# Edits to a nanobody directed at a DUF3775 domain-containing protein

A lone tryptophan, set in a helix just ahead of a glycine-containing loop, marked the site studied on the target, a DUF3775 domain-containing protein from Rhodobacterales. Nothing here was measured; every structure and outcome was computed.

Target sequence: MLAISSDKIAEVIILARELDRAENELDGFVNQLTGEEQIALVAVFWIGRGSFDASELAEAQQTAAREATTPTASYLKGSPHLADHLESGMEALGLNPTDAEEDLL

Starting nanobody: EVQLQESGGGLVQAGGSLRLSCAASGSIFSGNAVGWYRQAPGKQREVVAVISSGGSTKYVDSVKGRFTISRDNAKNTVYLQMNSLKPEDTAVYYCNVRYLSFDQPDEWGKGTLVTVSS

Co-folded model of the target and the binder:
């Protein structure tokens, strides 16, 4: 079960694509997330880059909780292709950031 | 210190096969994702294949059905079986370990040259 909403992952994607001008906004947004949300965000990133399969989401989250030795915002900002990997991870998990109409159901 | 060493490259005619190996000096493949990348002269390094920590595989479209990545954790070795080789597969092939640690950078091998002649 994923603790972070698709809307919040999408916000990180948007900020990451504008990192040259939105670094402080990305830091602030990620730092406001709960610990469980930050763990979930890293797990989505890892799934998107191929480190875990989508069926291994629970294992990815457990690993992220153990390995969180630096701030999550700092880790993600230093990670290549962050936005693309978050999108791929969302798709692998069956999430769709453009499905605003699902909120009406 | 852990080092990655690729082997198995060489000159092969189009349509031929090669098997690349990536051997580690330590036990680093269990629990980590491993990828094969390639870099042709004048081009950016590109991903070829990835095997996840759980064993799932992904390939770039241009090699699907021709290349197979596999891992033998007991031997600390990852393989890339390359079949039906084409001249456009000519490149230096690198293996890469993607650590899950927030503060440890990925490990790269030194590369092995694959040349596919027409």
């Amino acid at each position: 079960m994923l603790a972070i909403s698709s809307d919040k992952i999408a916000e990180v994607i948007i900020l990451a694509r504008e990192l040259d001008r939105a670094e402080n906004e990305l830091d602030g947004f990620v730092n406001q997330l709960t610990g469980e949300e930050q763990i979930a965000l890293v797990a989505v990133f890892w799934i998107g880059r191929g480190s875990f399969d989508a069926s291994e989401l629970a294992e990815a989250q457990q690993t992220a909780a153990r390995e969180a030795t630096t701030p999550t915002a700092s880790y993600l900002k230093g990670s290549p292709h962050l936005a693309d990997h978050l999108e791929s991870g969302m798709e692998a998990l069956g999430l769709n950031p453009t499905d605003a109409e699902e909120d009406l159901l | 210190e852990v080092q990655l060493q690729e082997s198995g490259g060489g000159l092969v005619q189009a349509g031929g096969s090669l098997r690349l190996s990536c051997a580690a000096s330590g036990s680093i493949f269990s629990g980590n994702a491993v990828g094969w990348y390639r870099q042709a002269p004048g081009k950016q390094r590109e991903v070829v294949a990835v095997i996840s920590s759980g064993g799932s595989t992904k390939y770039v479209d241009s090699v699907k059905g021709r290349f197979t990545i596999s891992r033998d954790n007991a031997k600390n070795t990852v393989y890339l079986q390359m079949n039906s080789l084409k001249p456009e597969d000519t490149a230096v092939y690198y293996c890469n370990v993607r650590y899950l640690s927030f503060d440890q950078p990925d490990e790269w091998g030194k590369g092995t040259l694959v040349t596919v002649s027409s």

Residues were numbered sequentially along each chain, not by an antibody scheme. In the starting model, L100 and F102 of the binder's CDR3 loop lay against that tryptophan, target W46, while CDR1 and CDR2 faced the target loop from G50 to D53. Each round edited the incumbent, the best design so far, and was judged against it.

(1) The CDR3 edit D103S replaced an aspartate that grazed target T69. The predicted verdict for binding was no appreciable change, and the starting design remained the incumbent. The serine brushed target T69 and T70, suggesting that the charge at this peripheral position mattered little in this design.

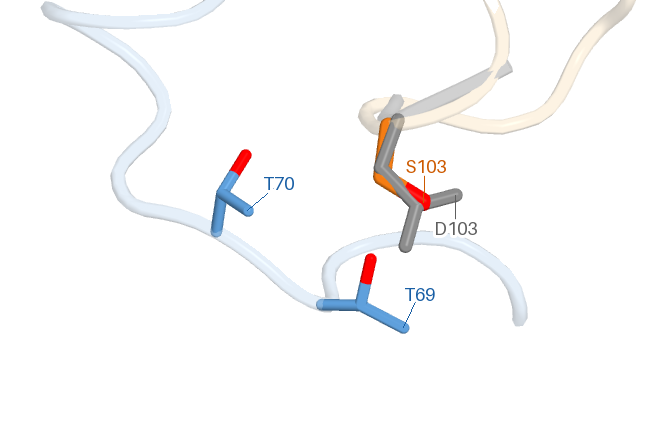
D103S beside target T69 and T70, with the old side chain in gray, the new one in orange and target residues in blue. These views use one predicted model apiece and draw its polar contacts as dashes; the text counts only contacts that most of the models share.

(2) Y99S replaced a CDR3 tyrosine that hydrogen-bonded to target R49 through its backbone. With it installed, the nanobody was predicted to be a superior binder and became the incumbent. Serine kept the backbone bond, so the ring appeared dispensable, although the contacts did not explain the gain.

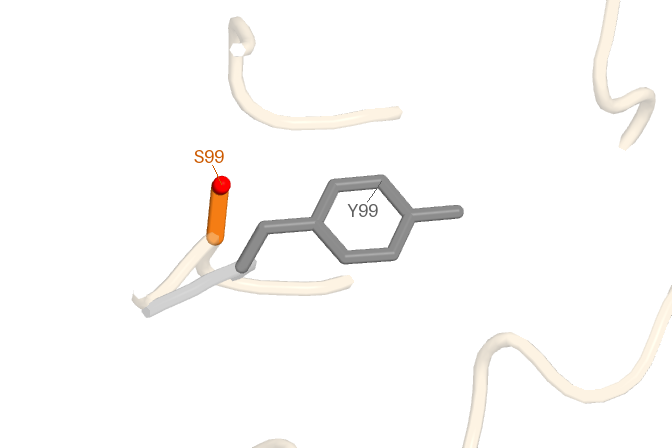
Y99S, with no target residue close enough to be drawn.

(3) S53W/S101G changed two serines. S53 in CDR2 shared a backbone-to-backbone hydrogen bond with target S51 and rested on target F52, while S101 in CDR3 skimmed target E67 and Y75. On assessment, the variant was predicted to underperform the incumbent. It could not be placed reliably on the target. Tryptophan may have crowded the loop, or glycine may have loosened CDR3.

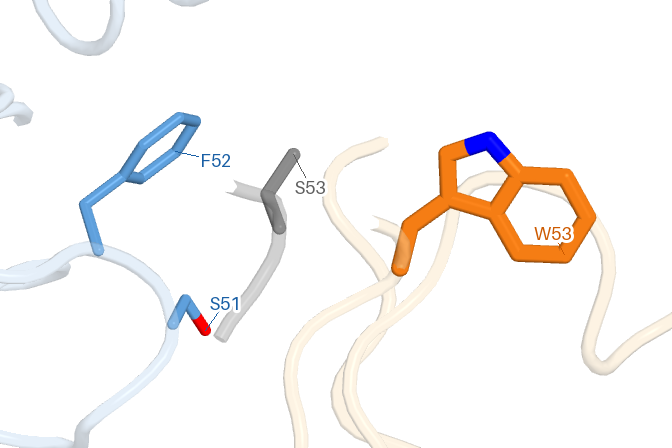
S53W with target S51 and F52.

(4) S53N altered only the serine that met target S51 and F52. Its computed effect was to weaken the interaction. Asparagine merely brushed target S51; binder S52 also lost its contacts with target F52 and E56, and binder K58 its salt bridge to target D53. A small residue at position 53 probably allowed the two backbones to approach closely.

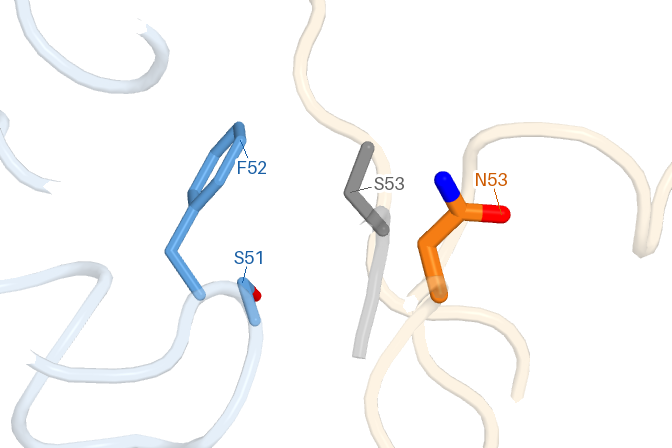
S53N with target S51 and F52.

(5) S52N replaced the CDR2 serine that lay against target F52 and hydrogen-bonded to target E56. Once it was made, the binder was expected to grip more loosely than the incumbent. Asparagine made only glancing contacts with target G50 through D53 and E56. Binder K58 and R98 gained hydrogen bonds to the target backbone, but binder S53 and S56 lost their hold on the loop, suggesting that the larger side chain displaced CDR2.

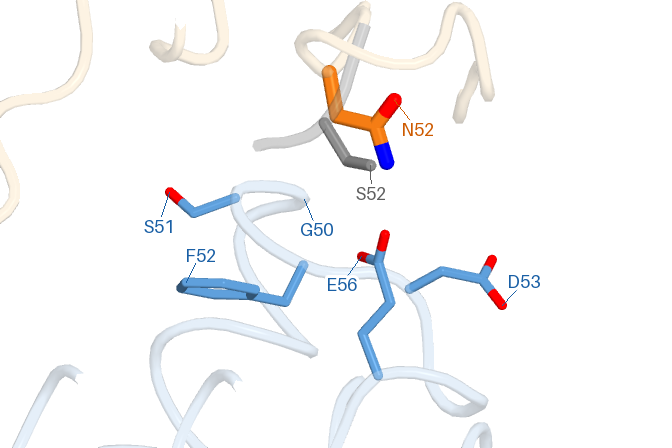
S52N with target G50, S51, F52, D53 and E56.

(6) A33V changed the CDR1 alanine that sat against target S51. The edit was likely a large setback, and the model gave no dependable binding arrangement. The space against the target loop presumably admitted a methyl group but not a branched side chain.

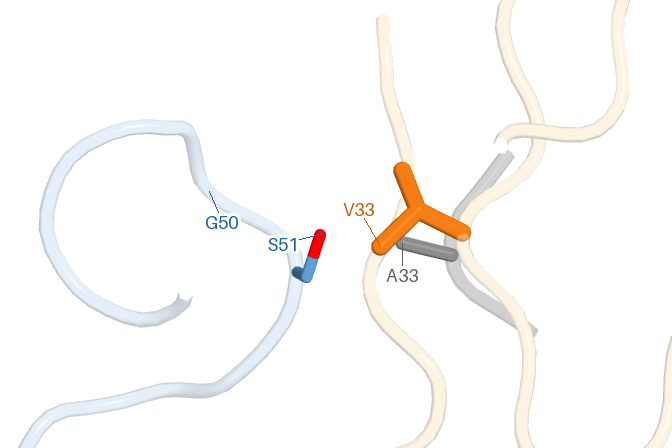
A33V with target G50 and S51.

(7) A33S/G54S changed the same alanine, next to target S51, and a CDR2 glycine that grazed target E56. The predicted verdict was impaired binding, with no well-defined complex. Even a hydroxyl may have been too much at position 33, although the loss of glycine's backbone freedom could equally have been responsible.

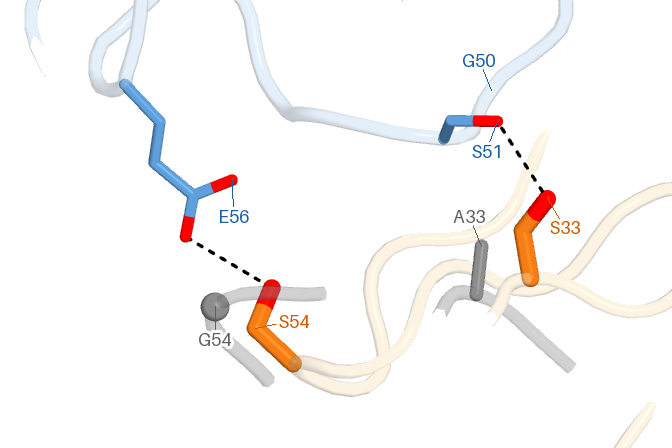
A33S/G54S with target G50, S51 and E56.

(8) F102L replaced the CDR3 phenylalanine nestled among target V42, W46, E67, A68, T70 and Y75. With leucine installed, the nanobody was predicted to be a far inferior binder. Its position on the target became uncertain. Hydrophobicity alone seemed insufficient for this pocket, which probably needed a broad, flat ring to fill it.

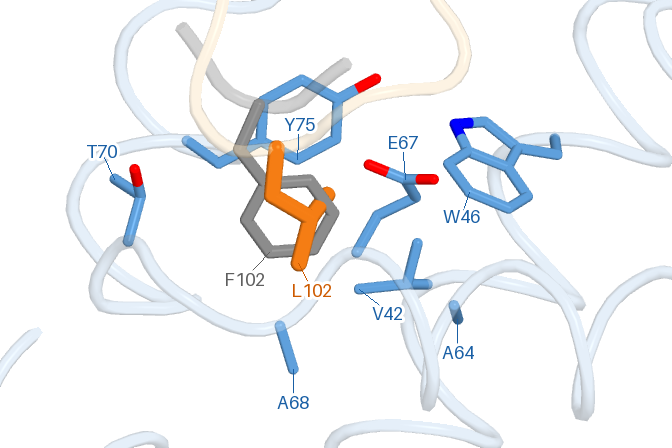
F102L with target V42, W46, A64, E67, A68, T70 and Y75.

(9) V50I/F102E altered that pocket-filling phenylalanine and a CDR2 valine that rested on target G50. The variant underperformed the incumbent in the computed assessment. Isoleucine scarcely reached G50. Glutamate hydrogen-bonded to target T69 and T70 and leaned on T70 and Y75, while binder L100 lost contact with target T63. The polar bonds apparently did not repay the lost packing on target V42 and W46, though V50I may have contributed.

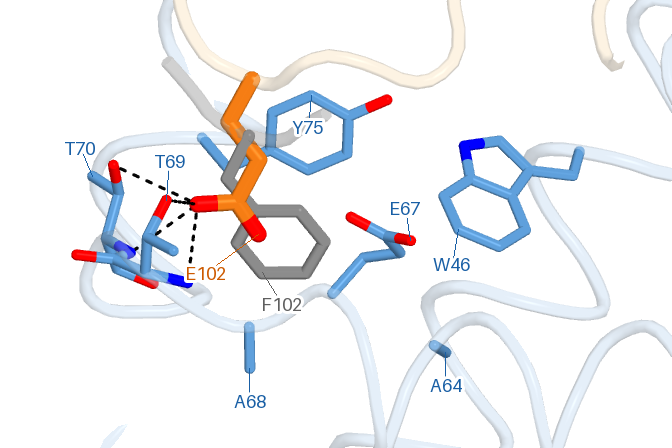
F102E with target W46, A64, E67, A68, T69, T70 and Y75.

(10) S52T/F102M changed the serine contacting target F52 and E56, together with the same phenylalanine. The pair was predicted to weaken the interaction. Threonine kept the serine's contacts and added target S51, although binder S56 left target D53. Methionine occupied the pocket without packing on target W46 or T70. Incomplete filling was a plausible cause, but neither edit was tested alone.

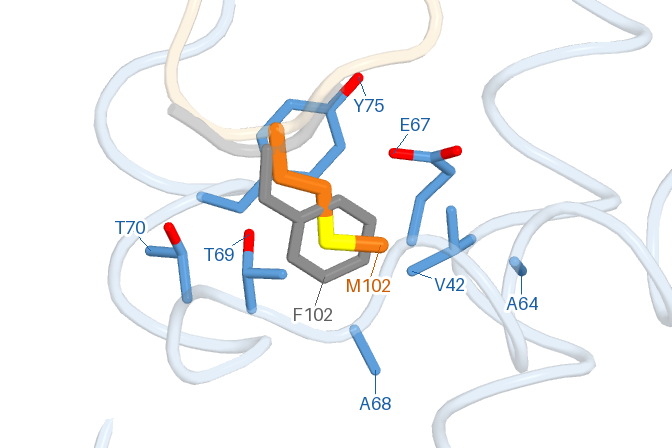
F102M with target V42, A64, E67, A68, T69, T70 and Y75.

(11) R98K/F102Y replaced a CDR3 arginine lying against target R49 and, again, the phenylalanine beside target W46. With both made, the binder was expected to grip more tightly than the incumbent, and both were carried forward. Lysine still lay on R49, and tyrosine kept the pocket contacts except T70, consistent with a preference for aromatic rings. Binder K58 gained a hydrogen bond to the backbone of target G48, while binder S52 and S53 lost their hydrogen bonds to the target. Neither edit could be credited separately.

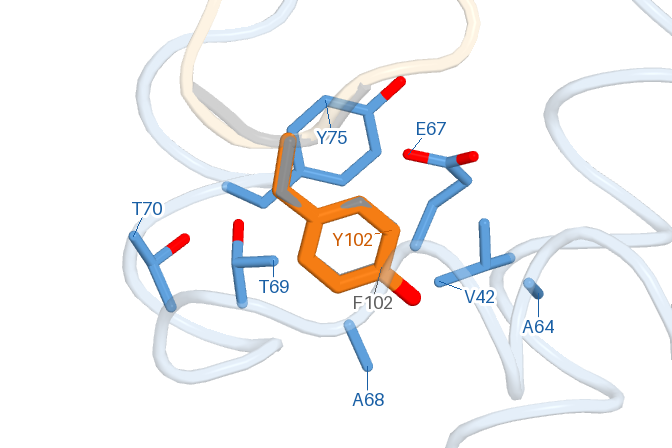
F102Y with target V42, A64, E67, A68, T69, T70 and Y75.

(12) A33Q/K98Q changed the residues resting on target S51 and R49, respectively. This was likely a severe setback, and no trustworthy complex emerged. Crowding at position 33 would agree with round 6, although removing the lysine may have added to the damage.

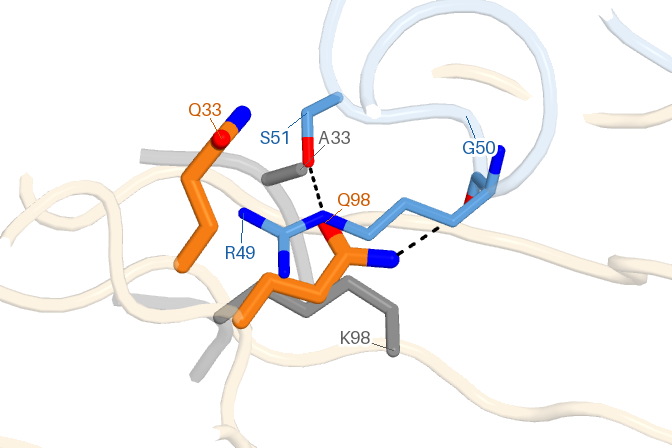
A33Q/K98Q with target R49, G50 and S51.

(13) I51L altered a CDR2 isoleucine in marginal contact with target G50. The computed verdict for binding was impairment. Leucine made no persistent contact with the target. So small a loss hardly explained the result; the isoleucine may instead have supported the shape of CDR2.

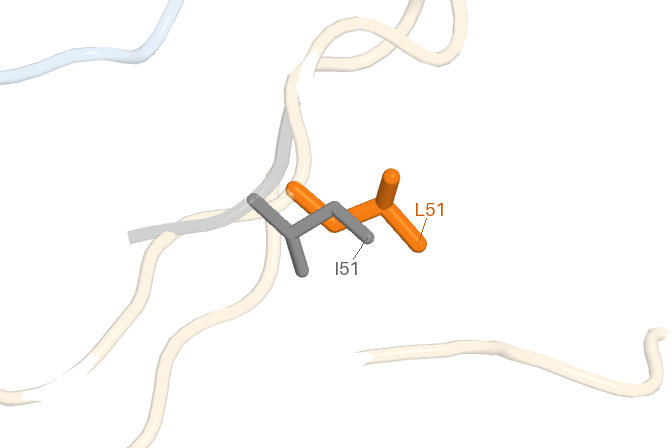
I51L, with no target residue near enough to be drawn.

(14) K58I replaced a CDR2 lysine that lay on target G48 and hydrogen-bonded to its backbone. With isoleucine installed, the nanobody was modelled as a superior binder and became the incumbent. The new side chain only skimmed target G48, R49 and G50. Binder S56 lost its packing on target D53, while framework Y37 came against target H81. The shorter side chain may have let the nanobody settle with its framework nearer the target.

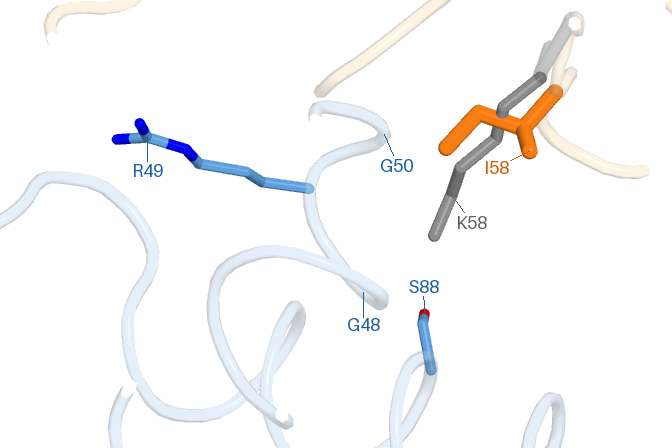
K58I with target G48, R49, G50 and S88.

(15) S99P/Y102F changed the serine whose backbone bonded to target R49 and the tyrosine seated among target V42, W46, E67, A68 and Y75. On assessment, the variant was predicted to outperform the incumbent by a wide margin, and it took its place. Both positions kept their contacts, while binder Y37 gained packing on target H85 and binder D106 on target P80. Proline, whose carbonyl can still accept a hydrogen bond, may have stiffened CDR3 in a suitable shape, but its share of the gain was not isolated.

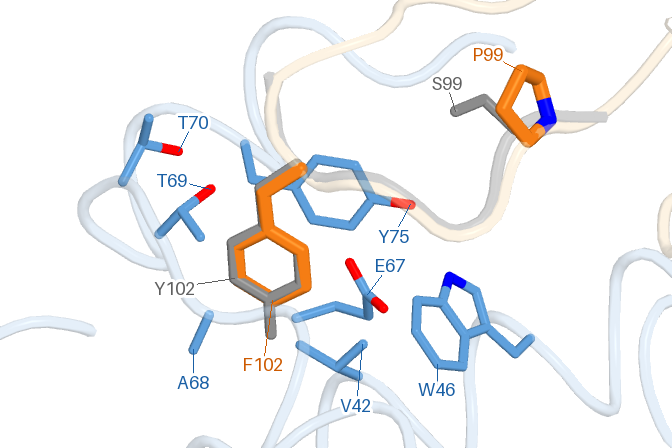
S99P/Y102F with target V42, W46, E67, A68, T69, T70 and Y75.

(16) S52D/S56K replaced two CDR2 serines, the first now only brushing target G50 and S51 and the second target D53. The computed effect was a weaker interaction. Lysine lay against D53, but aspartate sat near the similarly charged target E56. Repulsion there may have outweighed any benefit from the lysine.

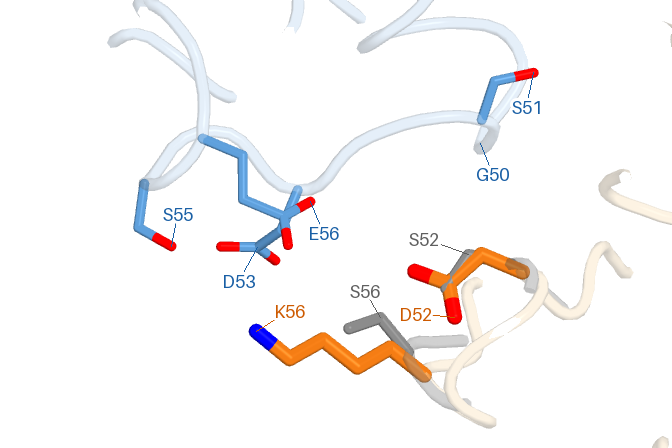
S52D/S56K with target G50, S51, D53, S55 and E56.

(17) A33R/D103T changed the alanine against target S51 and the aspartate that by now hydrogen-bonded to target T69. Once both edits were made, the binder was expected to grip far more loosely than the incumbent. No reliable placement was found. Arginine probably overfilled the space at position 33, although the loss of the aspartate could also have mattered.

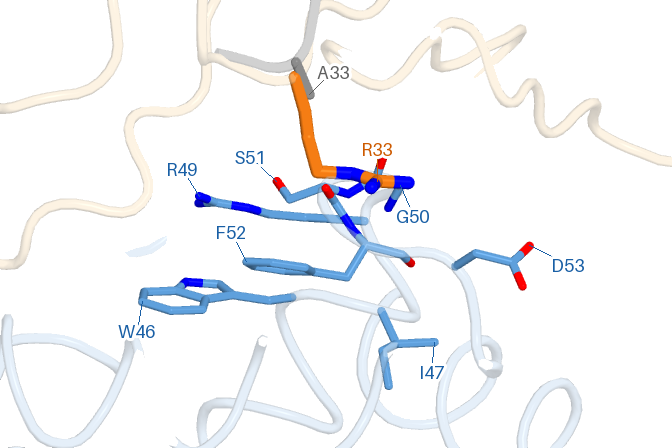
A33R, laid onto the earlier design's pose, with target W46, I47 and R49 through D53.

The best design overall came from round 15 and differed from the start by K58I/R98K/Y99P, position 102 having returned to phenylalanine. It was predicted to bind far better than the starting nanobody, with a confidently modelled interface.

Final nanobody: EVQLQESGGGLVQAGGSLRLSCAASGSIFSGNAVGWYRQAPGKQREVVAVISSGGSTIYVDSVKGRFTISRDNAKNTVYLQMNSLKPEDTAVYYCNVKPLSFDQPDEWGKGTLVTVSS

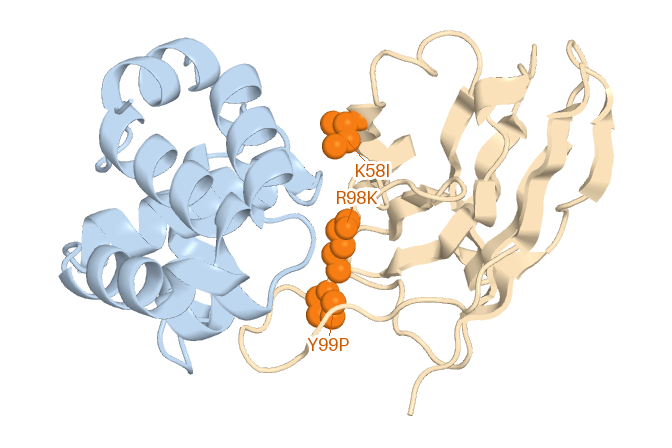
The final complex, with the target in pale blue, the binder in pale orange and the side chains of K58I/R98K/Y99P as orange spheres.

Taken together, the predictions favored a binder anchored through CDR3. Position 102 called for an aromatic ring, phenylalanine or tyrosine, in the pocket formed by target V42, W46, E67, A68 and Y75, beside the unedited binder L100 on target W46, F52 and T63. In the best design, target R49 was held by packing from binder K98, a backbone hydrogen bond from P99 and a salt bridge from D106. Position 99 did well with a compact residue, and position 58 did better with isoleucine than with lysine. Framework Y37, R45, V47 and W108, none of them varied, extended the interface over target P80, H81 and H85.

Facing the target loop from G50 to D53, the predictions favored keeping the binder's alanine at 33, isoleucine at 51 and serines at 52 and 53. They argued against anything larger than alanine at 33, added bulk at 52 or 53, a negative charge near target E56 and a nonaromatic residue at 102.